Minibinder variants against a Malvaceae NAC domain-containing protein

The starting design, a 93-residue minibinder, lay across two patches of a NAC domain-containing protein from Malvaceae. Its first helix and a short strand covered an aromatic patch, while its second and fourth helices met a largely basic face. Structures and binding outcomes here are all predictions, with no experimental measurements behind them.

Target sequence: MAAALVSDDNFLDEYENKALPIGYRFVPRDHELISFYLFNKIKGFQLPFDVIKNIDFYYLDPFHFSPCEFKHGRKNNEAYYFTKTKEIRSKMDRIERHTRNGYWKSCGKAEEIKHRDRIIGLKRLFVFHWRIPELGFGKWVMHEFSIHPTFLVPHPLLDEKIKAKIHRCVICRIVNRECSYGV

Starting design: MSKENEKKLSQVPGIRPSDNELDDKIEERAEEAEEEVIEEYAGLDMDNAREELKRLLGTEDVSDEEVEEFYDSKSEEFKQEKKEASEKVIEEA

Binder Leu9, Val12 and Ile15 gathered around target Phe49, and binder Gly14, Arg16 and Ser18 paired with the backbone of target Val27, Arg25 and Gly23. Each mutant was made from, and compared with, the best design so far, called the template.

Pro13Ile + Arg16Ile + Glu36Tyr + Tyr71Ile was predicted to weaken binding. In the template, Pro13 rested on target Phe36, Arg16 formed a salt bridge with target Glu32, and Tyr71 hydrogen-bonded to target Ser106. The mutant could not be placed reliably, so the loss of these contacts is only a possible cause.

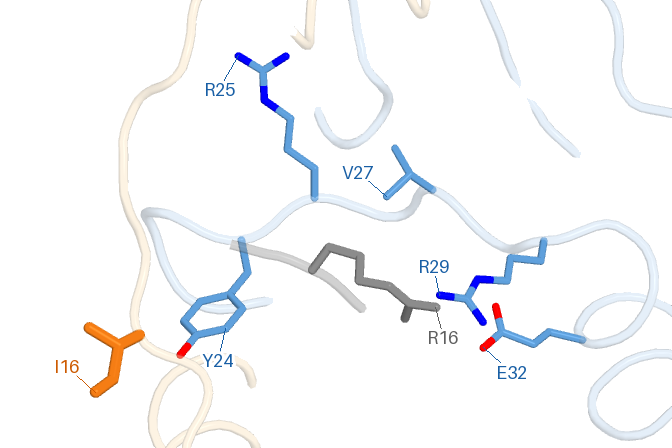
Arg16Ile laid onto the template's pose, old side chain gray and new orange, with target Arg25, Val27 and Glu32 in blue. Only one of the repeated predictions is pictured each time, with dashes for its possible hydrogen bonds; the text follows the consensus of the predictions, so the two can differ.

Glu31Asp + Lys83Gln left predicted binding about the same. The shorter acid kept the salt bridge to target Arg74 and lost that to Arg173, but also escaped target Glu78, perhaps an even trade. Binder position 83 stayed off the interface.

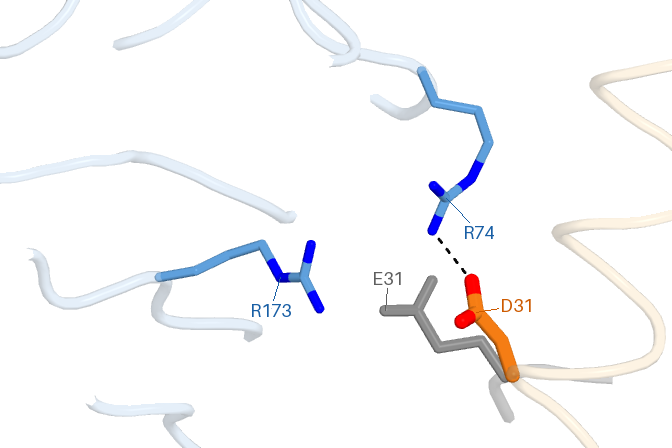
Glu31Asp beside target Arg74 and Arg173.

Ser18Thr + Tyr71Phe was neither favored nor disfavored by the calculation. Thr18 preserved the backbone pairing with target Gly23. Phe71, lacking the hydroxyl, lost the hydrogen bond to target Ser106 and also left Ile95, suggesting that those contacts mattered little.

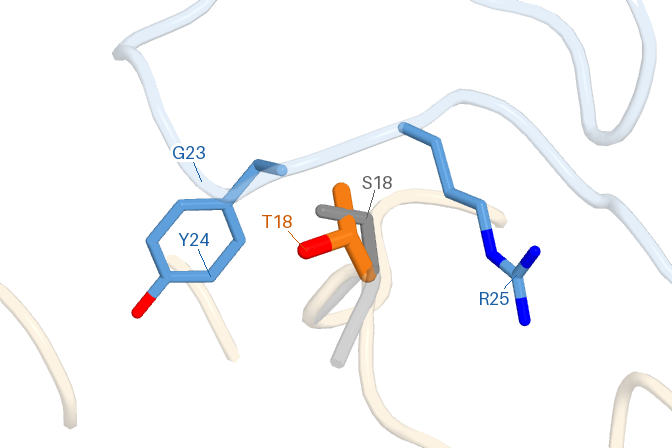
Ser18Thr with target Gly23, Tyr24 and Arg25.

Lys8Arg + Ile15Val made no appreciable difference to predicted binding. Arg8 maintained the salt bridge to target Glu14. The smaller Val15 no longer reached target Phe26 but still met Leu20, Tyr24 and Phe49, which apparently sufficed.

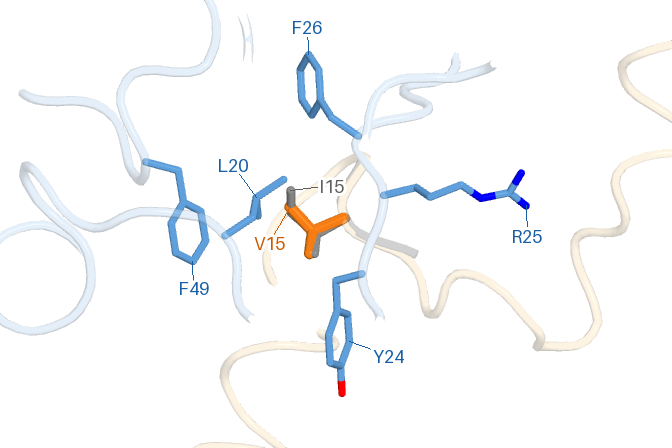
Ile15Val among target Leu20, Tyr24, Phe26 and Phe49.

Leu44Phe + Phe78Leu was predicted to boost binding greatly and became the template. Binder loop residue 44 exchanged a backbone hydrogen bond to target Lys105 for a glancing contact with Cys107. In the fourth helix, Leu78 brushed target Cys107 and Leu125, where Phe78 had made no lasting contact. Elsewhere, binder Ser18 gained a hydrogen bond to target Arg25. These small differences do not explain so large a gain.

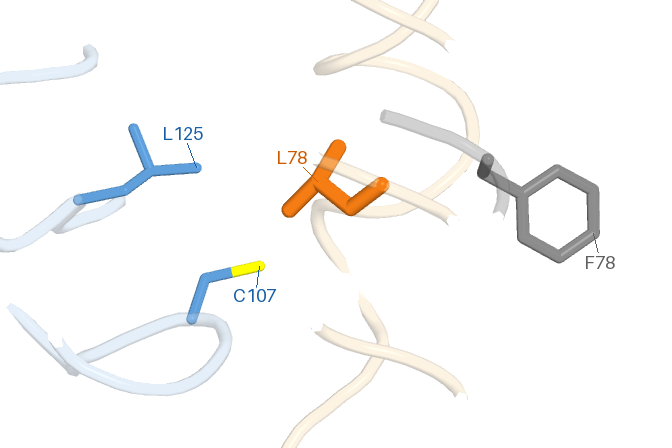
Phe78Leu near target Cys107 and Leu125, with the old binder laid onto the new pose.

Pro17Asn + Glu31Ala was disfavored by the calculation. Asn17 lay against target Tyr24 as proline had, but Ala31 only grazed target Arg74, whereas glutamate had contacted Arg74 and Lys75. Losing a polar partner for these basic residues, or proline's rigidity, may have been the cost.

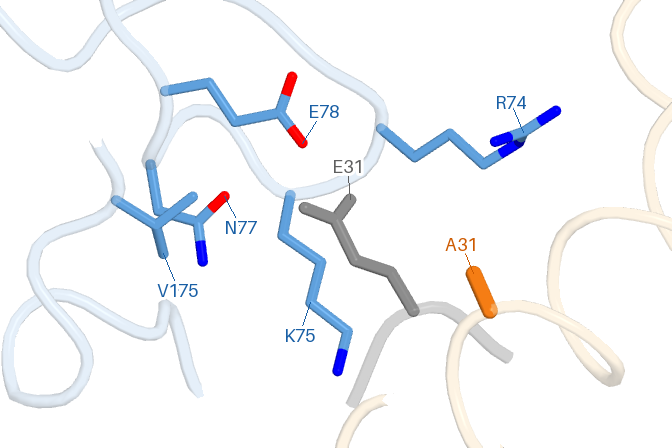
Glu31Ala facing target Arg74, Lys75 and Glu78.

Arg16Trp + Glu28Asp + Glu32Leu + Lys79Glu was predicted to impair binding severely. Trp16 retained the strand pairing, while Asp28, Leu32 and Glu79 touched target Arg74, Lys75 and Gly108, respectively. Target Arg25 lost its hydrogen bond with binder Ser18 and its packing with binder Asp24. That may have contributed, but no single change can be blamed.

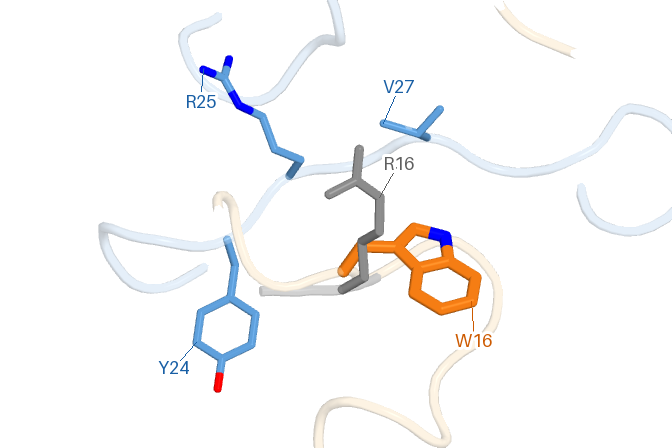
Arg16Trp alongside target Tyr24, Arg25 and Val27.

Lys8Arg + Asp24Glu + Glu28Asp + Lys79Leu was predicted to diminish binding. Arg8 stayed paired with target Glu14 but lacked lysine's packing against Phe11 and Tyr15, and Leu79 merely skimmed target Lys109. Lengthening binder Asp24 removed a salt bridge to target Arg25. A new one from Asp28 to target Arg74 seemingly did not compensate.

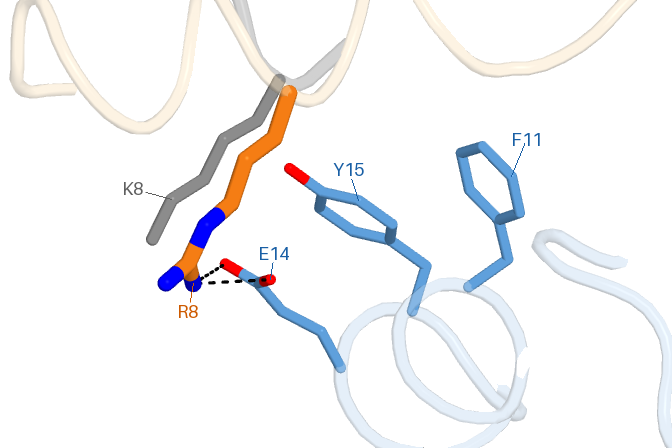
Lys8Arg with target Phe11, Glu14 and Tyr15.

The calculation strongly disfavored Leu9Thr + Arg16Glu. Leu9 had nestled among target Tyr15, Tyr24 and Phe49, and Arg16 had lain over target Val27. No dependable pose emerged for the mutant. Small, polar threonine probably suits that aromatic cluster poorly, although its effect was not isolated.

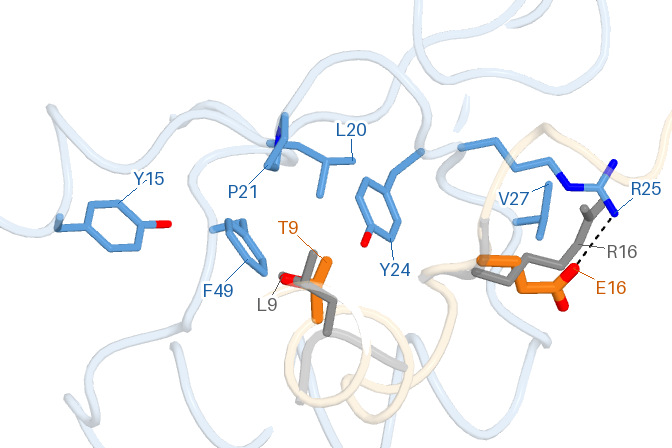
Leu9Thr and Arg16Glu with target Tyr15, Tyr24, Arg25, Val27 and Phe49.

Glu31Gln + Glu32Asp was predicted to improve binding, and both second-helix changes were carried forward. Neutral Gln31 hydrogen-bonded to target Arg74 without holding a negative charge beside target Glu78. Asp32 formed a salt bridge with target Lys75, which the glutamate had scarcely met. Better charge matching is a plausible reason.

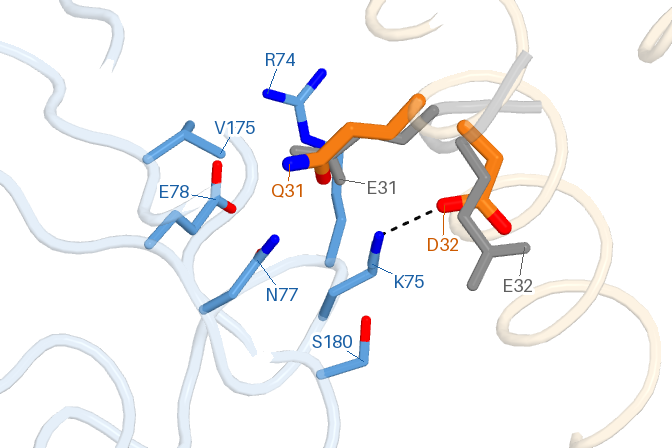
Glu31Gln and Glu32Asp near target Arg74, Lys75 and Glu78.

Ser18Asp + Phe44Leu + Tyr71Phe + Lys82Arg was predicted to strengthen binding and became the template. Asp18 turned a hydrogen bond with target Arg25 into a salt bridge. The restored Leu44 paired its backbone with target Ser106 and Gly108, where phenylalanine had only brushed Cys107. Phe71 lost tyrosine's hydrogen bonds but stayed against target Gly108 and Lys109. Arg82 kept the salt bridge to target Glu111, trading a hydrogen bond to His143 for packing against Leu125. The credit belongs to the set.

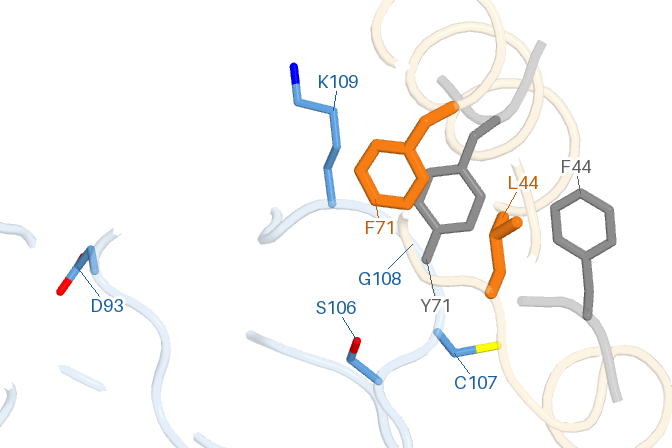
Tyr71Phe and Phe44Leu around target Ser106, Cys107, Gly108 and Lys109.

Ile38Val + Glu39Asp was predicted to weaken binding sharply. Both changes shortened second-helix side chains. Val38 held target Leu125 but lost Cys107 and Val141, while Asp39 stayed paired with target Arg177 but not Lys139. Since the chemistry was conserved, reach probably mattered at one or both positions.

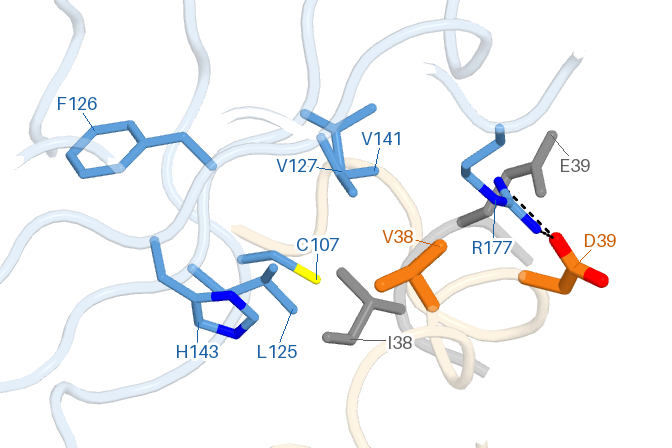
Ile38Val and Glu39Asp with target Cys107, Leu125, Val141 and Arg177.

With Arg16Asp + Glu39Trp, predicted binding was essentially unchanged, and the template stayed. Asp16 kept the backbone bond to target Arg25 despite the charge reversal. Trp39 gave up salt bridges to target Lys139 and Arg177 but lay against Phe137 and Arg177 and hydrogen-bonded to the Gly138 backbone. Binder Glu36 picked up a salt bridge to target Arg177, possibly helping to compensate.

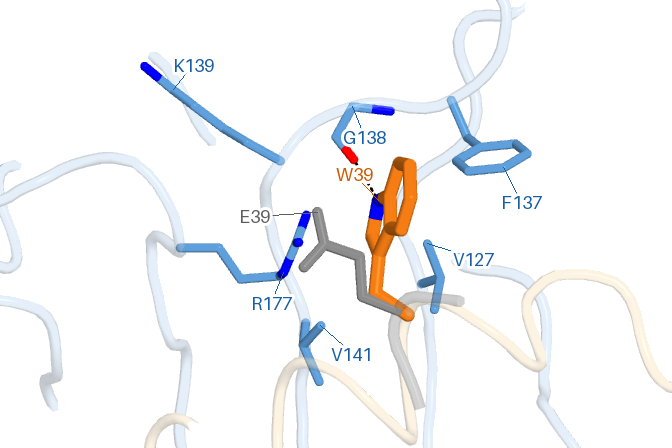
Glu39Trp beside target Phe137, Gly138, Lys139 and Arg177.

Val12Met + Arg16Trp + Glu35Asp + Leu44Asn was heavily disfavored by the calculation. The binder shifted, with Met12 leaving target Phe11 and Tyr15 for the region around Phe36 and Tyr37, and Trp16 losing target Val27. Asp35 lost glutamate's salt bridge to target Arg173, and Asn44 came away from target Ser106 and Gly108. Both patches were disturbed, so the cause could lie at either.

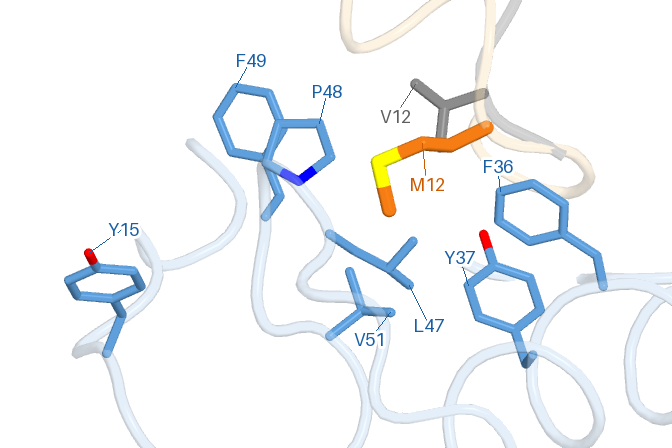
Val12Met among target Tyr15, Phe36, Tyr37, Pro48 and Phe49.

Val12Ile + Phe71Asn was predicted to diminish binding greatly. Ile12 kept valine's contacts and added target Phe49, but Asn71 left target Gly108 and Lys109. The pose moved, and binder Gln31 and Glu35 lost their bonds to target Arg173. The ring may have braced the fourth helix, though extra bulk at binder position 12 could also be responsible.

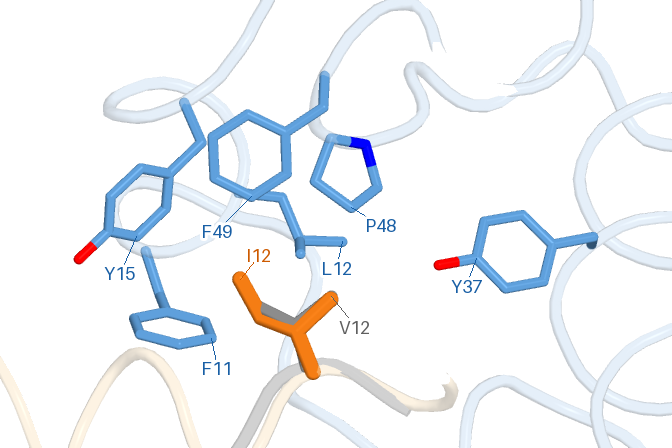
Val12Ile with target Phe11, Tyr15, Pro48 and Phe49.

Glu27Gln + Glu35Gln + Ile38Thr + Leu44Tyr was predicted to impair binding by a wide margin. The neutral glutamines forfeited salt bridges to target Arg74 and Arg173. Thr38 retained only target Leu125, and Tyr44 lost the loop's backbone pairing, just grazing target Phe137. The losses probably added up across the basic face.

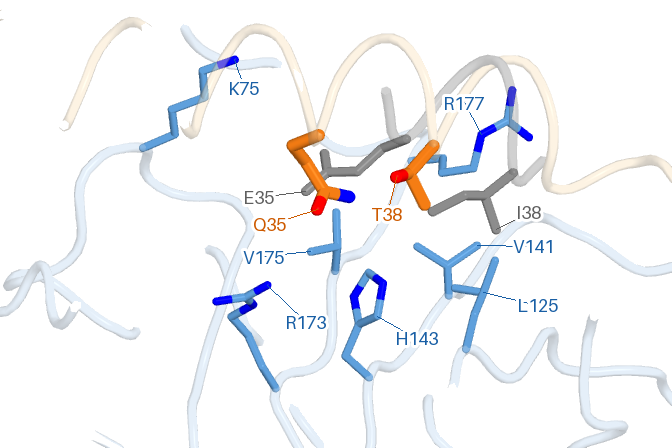
Glu35Gln and Ile38Thr near target Leu125, Val141, Arg173 and Val175.

The best design overall carried Ser18Asp + Glu31Gln + Glu32Asp + Tyr71Phe + Phe78Leu + Lys82Arg, with position 44 back at leucine. The calculation strongly favored it over the start and modelled its interface with confidence.

Final design: MSKENEKKLSQVPGIRPDDNELDDKIEERAQDAEEEVIEEYAGLDMDNAREELKRLLGTEDVSDEEVEEFFDSKSEELKQERKEASEKVIEEA

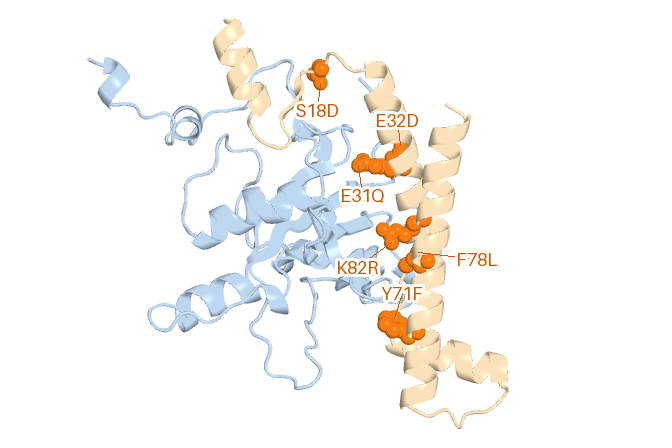
The final complex, target pale blue and binder pale orange, with side chains that differ from the start as orange spheres.

At the aromatic patch, the predictions favored a binder with hydrophobic Leu9, Val12 and Ile15, a strand paired with the target backbone, and Asp18 beside target Arg25. Along the basic face, they favored acids at binder positions 27, 32 and 35, with neutral, polar Gln31 among them. Binder Ile38, Leu44, Phe71 and Leu78 supplied nonpolar packing around target Cys107 and Gly108, and binder Arg82 paired with target Glu111. Binder position 39 accepted glutamate or, alongside Arg16Asp, tryptophan.

The predictions argued against small or polar replacements at binder positions 9, 38 and 71, larger residues at 12, tryptophan at 16, alanine at 31 and shorter acids at 35 and 39. Every mutant combined changes, so these preferences for individual positions remain inferences.